The target is a UspA domain protein from Halobacteria, a member of the universal stress protein family, and the sequence here may be just one domain of it. The site is an exposed strand edge flanked by helices, with both charged and hydrophobic side chains.

Target sequence: MTDLLQRTLVPVKNSDDAIATCTALADYLDGDTKLVAILHVAEQTEGYMDHASPEALRERANELFALCGKQLDESLPVRTELRFGTDVVEEIAEAAVELDVDAIVFRPCSERRLTDLLSGDAERRLLRNAPCPVVTLSDDGGVSEVSA

Starting minibinder, 94 residues: HEEEEEEDEKVQLVITAEDKKGRIQKVHIRRKNAPLSDKIDFALKFLGPVPSDIVEKIRNIAEGEPVRFRQNVPGLGPARTEVRRERLPEEEEN

Every structure and outcome below is computed, and no affinity has been measured. Each candidate makes substitutions in the binder and is compared with the baseline, the best design up to that point.

## Candidate 1: K26R and R30Y

Problem: What happens with K26R in the binder's second strand and R30Y in the loop after it?

Solution: The modelled interface deteriorates sharply, and no reliable pose emerges. In the baseline, Lys26 pairs its backbone with target Thr80 and Leu82, while Arg30 forms salt bridges with target Glu91 and Glu94. Tyrosine cannot supply that charge, a plausible cause, though the substitutions are not separated.

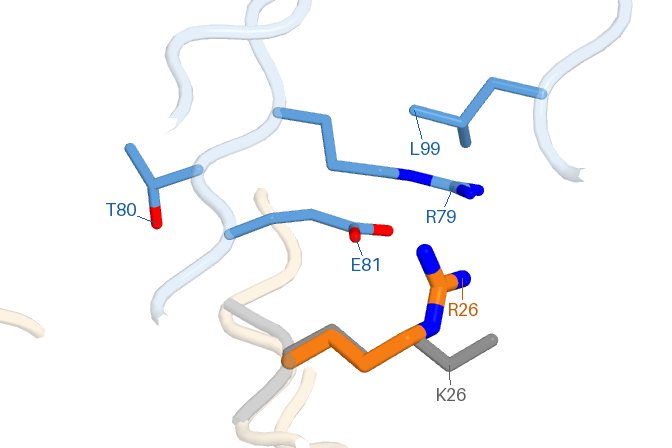
K26R overlaid on the baseline pose near target Arg79, Thr80, Glu81 and Leu99, with the old side chain gray, the new one orange and target residues blue. Each close-up shows one of several predicted models, with close polar atoms joined by dashes; the text follows the consensus of the predictions, so the two can differ.

## Candidate 2: Q25M and H28Y

Problem: How does the second strand take Q25M with H28Y?

Solution: The predicted result is about level, so the baseline stays. The binder docks differently, however. His28 paired with target Leu82 and Phe84, whereas Tyr28 lies against target Leu127, Val134 and Thr136. Met25 meets target Tyr28, Val135 and Leu137. The greasier strand may simply suit another patch.

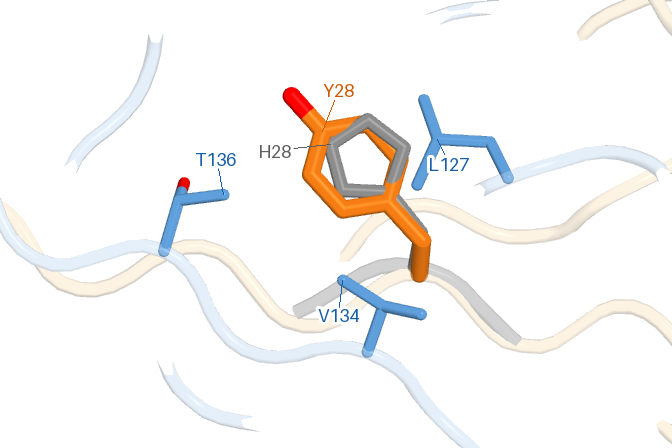
H28Y near target Leu127, Val134 and Thr136, with the old binder overlaid on the new pose.

## Candidate 3: F42K

Problem: What does F42K do in the binder's second helix?

Solution: It is expected to hurt badly. Phe42 rests on target Pro54 and Phe84, and with lysine the model finds no convincing placement. This hydrophobic patch probably rewards a ring and offers little to a charge.

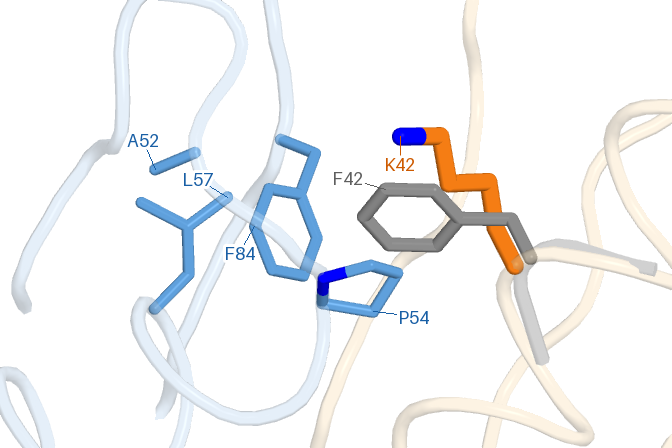
F42K overlaid on the baseline pose near target Ala52, Pro54, Leu57 and Phe84.

## Candidate 4: I24E and L76H

Problem: How does I24E in the second strand fare alongside L76H in a loop?

Solution: The modelled interface improves, and both substitutions enter the baseline. Glu24 keeps the backbone hydrogen bond to target Thr80 but loses isoleucine's packing on target Arg79. Position 76 has no consistent contact either way. Elsewhere, binder His28 gains a hydrogen bond to target Glu98, and binder Arg31 a backbone bond to target Phe84. An acid near Arg79 makes chemical sense, but no salt bridge appears yet.

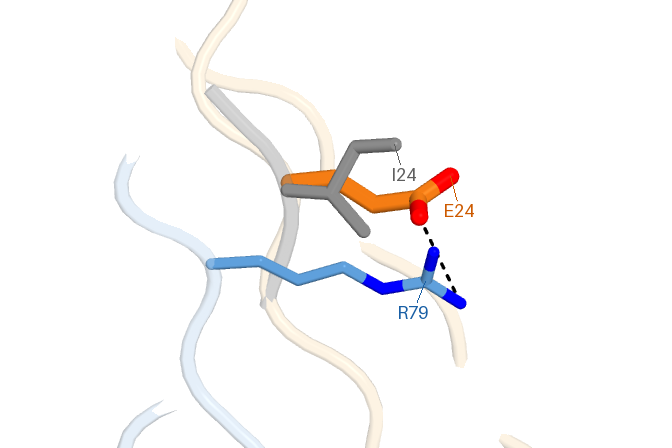
I24E beside target Arg79.

## Candidate 5: R30V

Problem: What follows from R30V alone, in the loop after the second strand?

Solution: The prediction worsens. Arg30's salt bridges to target Glu91 and Glu94 vanish, and the binder adopts another pose, with Val30 against target Leu127. The positive charge likely helps hold the original arrangement, despite lying near target Arg83.

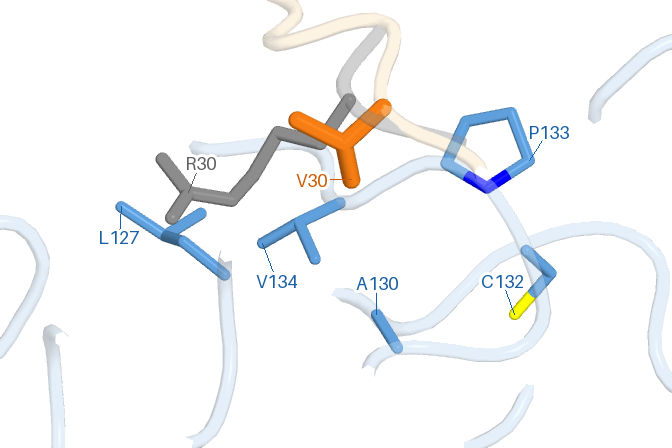
R30V near target Leu127, Ala130 and Val134, with the old binder overlaid on the new pose.

## Candidate 6: R23F and R30A

Problem: What about R23F in the second strand, combined with R30A?

Solution: This pair is expected to hurt. Neither residue at position 23 holds a contact. Ala30 only grazes target Phe84 and cannot reach the glutamates that arginine engaged. Binder Lys26 gains a salt bridge to target Glu98, apparently too little to compensate.

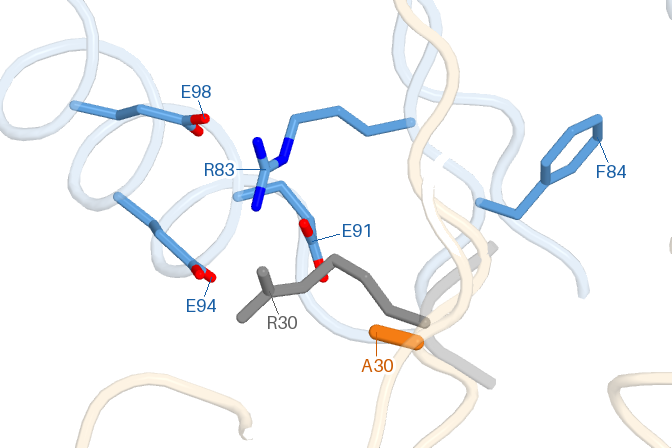
R30A near target Arg83, Phe84, Glu91, Glu94 and Glu98.

## Candidate 7: R31L and L47Q

Problem: How do the loop substitution R31L and the helix substitution L47Q turn out?

Solution: The modelled interface deteriorates severely, leaving no dependable pose. Arg31 made a backbone bond to target Phe84, and Leu47 only brushed target Arg58. These contacts do not explain so large a loss. Leu47 might support the binder's own fold, but either substitution could be responsible.

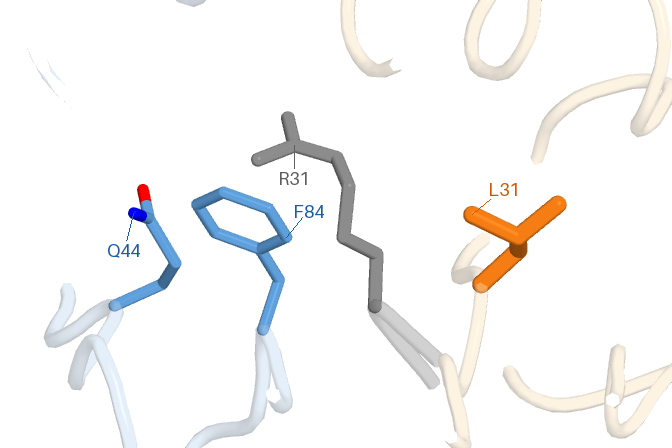
R31L overlaid on the baseline pose near target Gln44 and Phe84.

## Candidate 8: H28V

Problem: What is the effect of H28V in the second strand?

Solution: Valine is expected to help, and it joins the baseline. Histidine's hydrogen bonds to target Glu81, Arg83 and Glu98 go, while backbone pairing with target Leu82 and Phe84 and packing on Arg83 remain. Binder Lys26 gains a salt bridge to target Glu98, although binder Arg30 loses its bridge to target Glu94. A compact residue that favors strands may matter more here than side-chain hydrogen bonds.

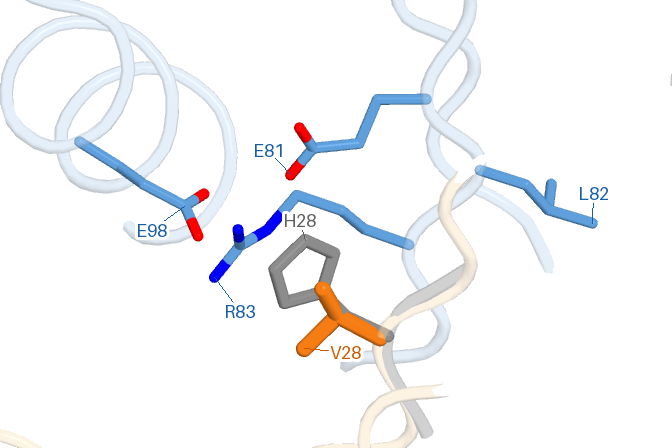
H28V beside target Glu81, Leu82, Arg83 and Glu98.

## Candidate 9: K26E and V28I

Problem: What do K26E and V28I do together in that strand?

Solution: The prediction is far worse, with no trustworthy pose. Lys26 lay against target Glu81 and formed a salt bridge with target Glu98, so a glutamate there would probably be repelled. Isoleucine adds only a little bulk beside target Arg83, but it cannot be cleared of blame.

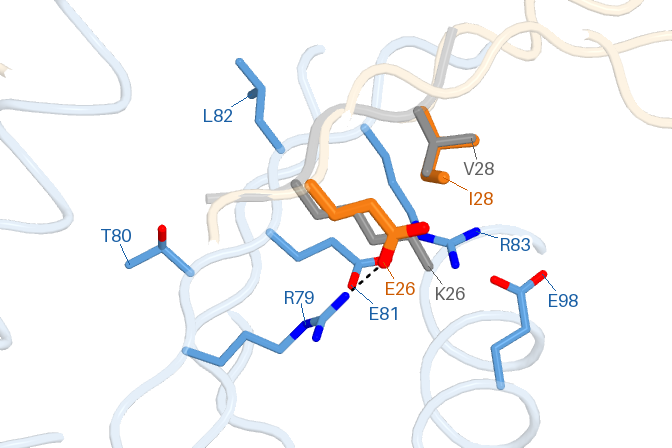
K26E and V28I near target Thr80, Glu81, Leu82, Arg83 and Glu98.

## Candidate 10: R30K and R31E

Problem: How does the loop respond to R30K plus R31E?

Solution: The modelled interface deteriorates. Arg30 both packed on and formed salt bridges with target Glu90 and Glu91. Lys30 bridges to target Glu91 and Glu94 without that packing. Position 31 leaves target Phe84 for target Gly47, Tyr48 and Met49. Keeping a charge at position 30 is not enough in this combination, perhaps because the loop's other contacts change.

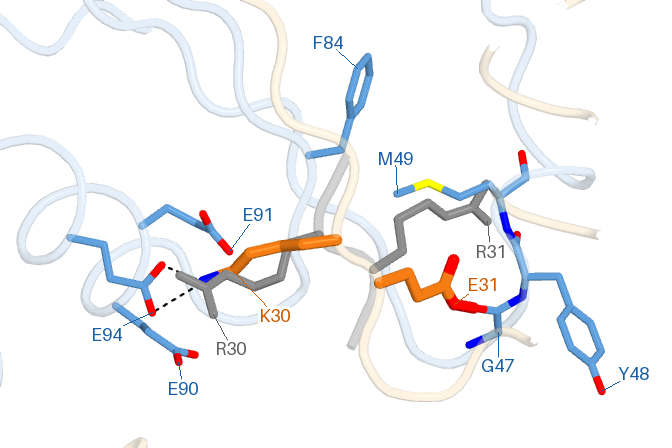
R30K and R31E near target Tyr48, Met49, Phe84, Glu90, Glu91 and Glu94.

## Candidate 11: K45R and E86R

Problem: What comes of K45R in the second helix with E86R in the fourth strand?

Solution: The pair is expected to help, and both are carried forward. Arg45 keeps the packing on target Pro54 and adds a salt bridge to target Glu55. Binder Glu86 had no lasting contact, but Arg86 bridges to target Glu94 and Glu98, despite nearby target Arg83. Binder Gln12 and Arg30 also engage Glu94. Both substitutions plausibly suit this acidic surface.

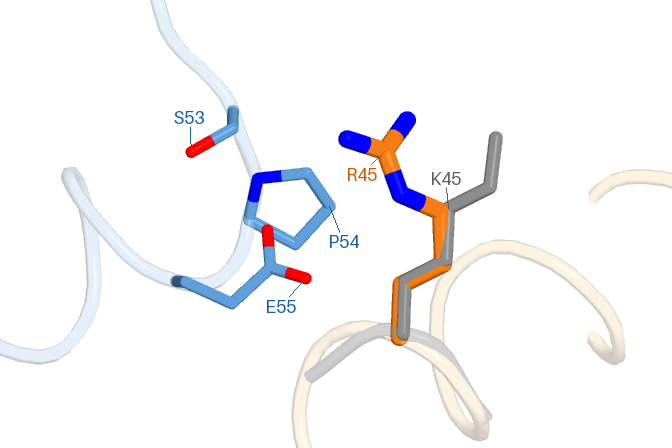
K45R beside target Ser53, Pro54 and Glu55.

## Candidate 12: K26R and A34V

Problem: How does K26R fare when its partner is the loop substitution A34V?

Solution: The modelled interface is essentially unchanged, and the baseline stands. Arg26 keeps the backbone pairing and the salt bridge to target Glu98, and adds one to target Glu81. It also approaches target Arg83, while binder Arg86 loses target Glu94, so gains and costs may cancel. Position 34 stays out of contact. This tolerance points toward R30Y as the trouble in candidate 1, though the baseline differs.

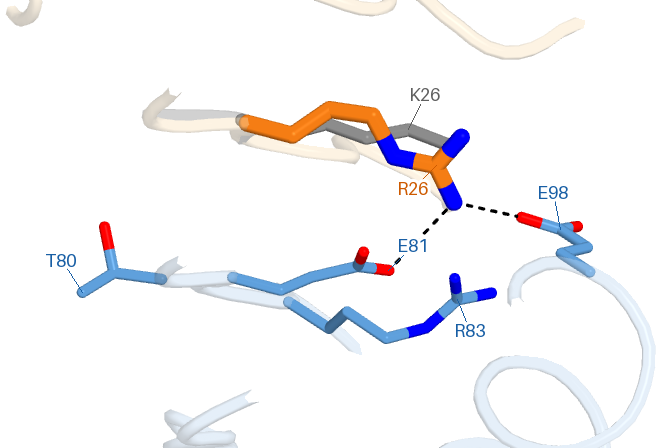
K26R beside target Thr80, Glu81, Arg83 and Glu98.

## Candidate 13: Q12Y and K32T

Problem: What results from Q12Y in the first strand and K32T in a loop?

Solution: They are expected to hurt. Gln12's hydrogen bond to target Glu94 and Lys32's salt bridge to target Glu90 give way to glancing contacts with target Glu98 and Thr86, respectively. Binder Arg86 also loses Glu94. A looser hold on the acidic helix is the likely cause.

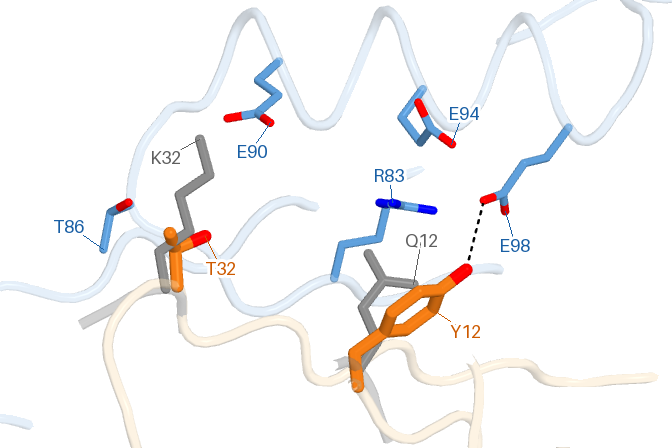
Q12Y and K32T near target Arg83, Thr86, Glu90, Glu94 and Glu98.

## Candidate 14: F46Y and P74I

Problem: How does F46Y in the second helix perform with P74I in a loop?

Solution: The modelled interface improves, making this the new baseline. Tyr46 sits on target Pro54, Arg58, Leu82 and Phe84, just as phenylalanine did. Ile74 keeps the backbone bond to target Asn62 but loses proline's packing on Arg58. Binder Glu24 and Gln25 gain hydrogen bonds to target Thr80, while binder Arg45 loses target Glu55. The benefit may be indirect, through a better-seated strand.

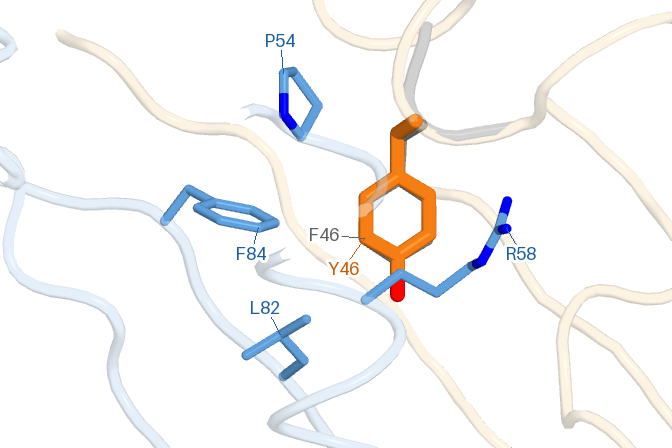
F46Y among target Pro54, Arg58, Leu82 and Phe84.

## Candidate 15: Y46F and A79V

Problem: What if Y46F restores phenylalanine while A79V alters the fourth strand?

Solution: The computed outcome is worse. The ring at position 46 keeps its partners, and binder position 79 has no steady contact. Yet binder Glu24 and Gln25 lose contacts with target Thr80, and binder Lys26 loses its bridge to target Glu98. This fits a subtle role for tyrosine's hydroxyl, although A79V could equally be the cause.

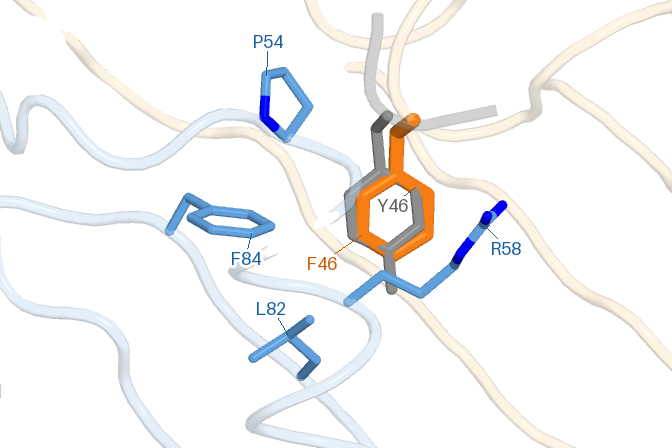
Y46F among target Pro54, Arg58, Leu82 and Phe84.

## Candidate 16: R31P and T81V

Problem: What happens with R31P in the loop and T81V in the fourth strand?

Solution: The modelled interface deteriorates. Pro31 trades arginine's hydrogen bond to target Gln44 for packing on target Gln44, Met49 and Phe84, while binder position 81 remains out of contact. Again the second strand loses contacts with target Thr80 and Glu98. A stiffer loop may disturb how that strand lies.

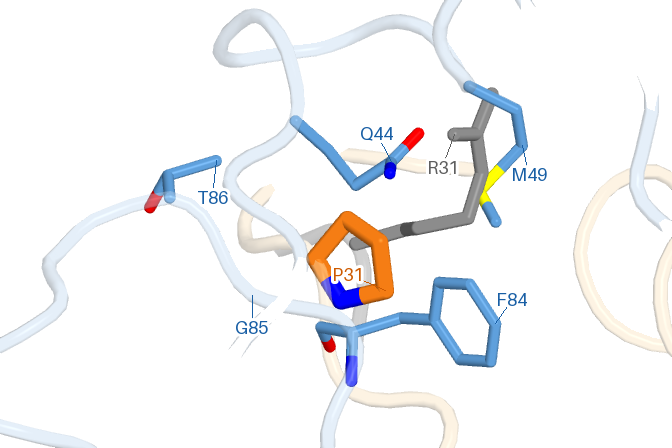
R31P near target Gln44, Met49, Phe84, Gly85 and Thr86.

## Candidate 17: E24W and Y46Q

Problem: How do E24W in the second strand and Y46Q in the second helix fare?

Solution: They are expected to hurt greatly, and the pose shifts. Trp24 still touches target Arg79 but lacks the salt bridge that Glu24 has in this baseline. Gln46 keeps contact with target Phe84 but no longer packs on target Pro54, Arg58 or Leu82. Binder Val73 and Ile74 lose their backbone bonds to target Asn62. Losing the ring probably matters, though its effect is not isolated.

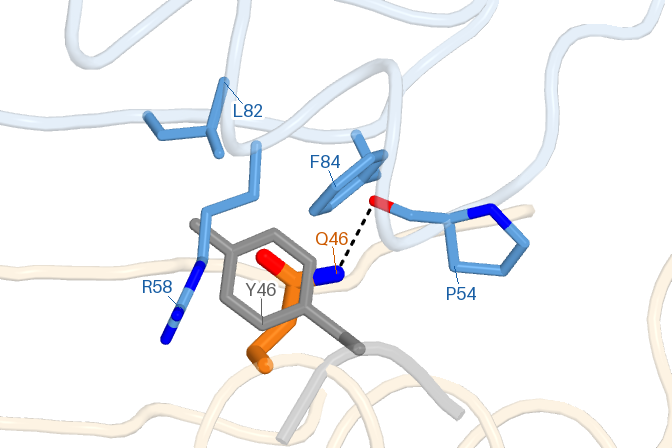
Y46Q among target Pro54, Arg58, Leu82 and Phe84.

## What this target wants

The best design is candidate 14, which carries I24E, H28V, K45R, F46Y, P74I, L76H and E86R. Its interface is confidently modelled and predicted to be far better than the starting one.

Final sequence: HEEEEEEDEKVQLVITAEDKKGREQKVVIRRKNAPLSDKIDFALRYLGPVPSDIVEKIRNIAEGEPVRFRQNVIGHGPARTEVRRRRLPEEEEN

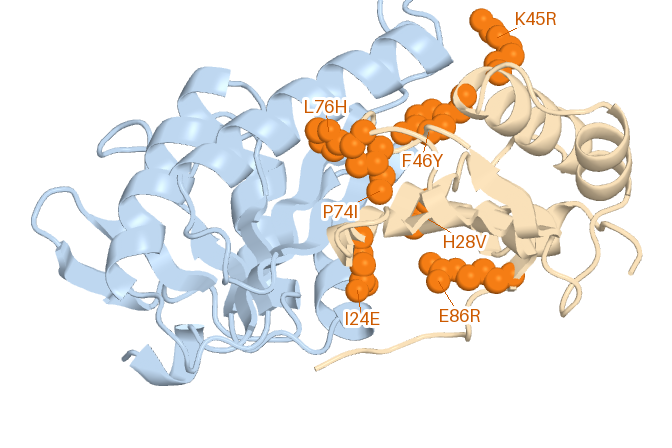
The final complex, with the target pale blue, the binder pale orange and side chains that differ from the start as orange spheres.

The predictions favor a binder strand, positions 24 to 28, that pairs its backbone with target Thr80, Leu82 and Phe84. Along it they favor glutamate at 24 facing target Arg79, lysine or arginine at 26 near target Glu98, and compact valine at 28. Aromatic rings at binder positions 42 and 46 cover the hydrophobic patch around target Pro54 and Phe84.

Positive side chains suit the target's acidic helix of Glu90, Glu91, Glu94 and Glu98: arginine at binder positions 30 and 86 and lysine at 32, helped by glutamine at 12. The models argue most directly against lysine at 42 and loss of the arginine at 30. Paired substitutions also caution against an acid at 26, glutamine at 46 and replacing Arg31.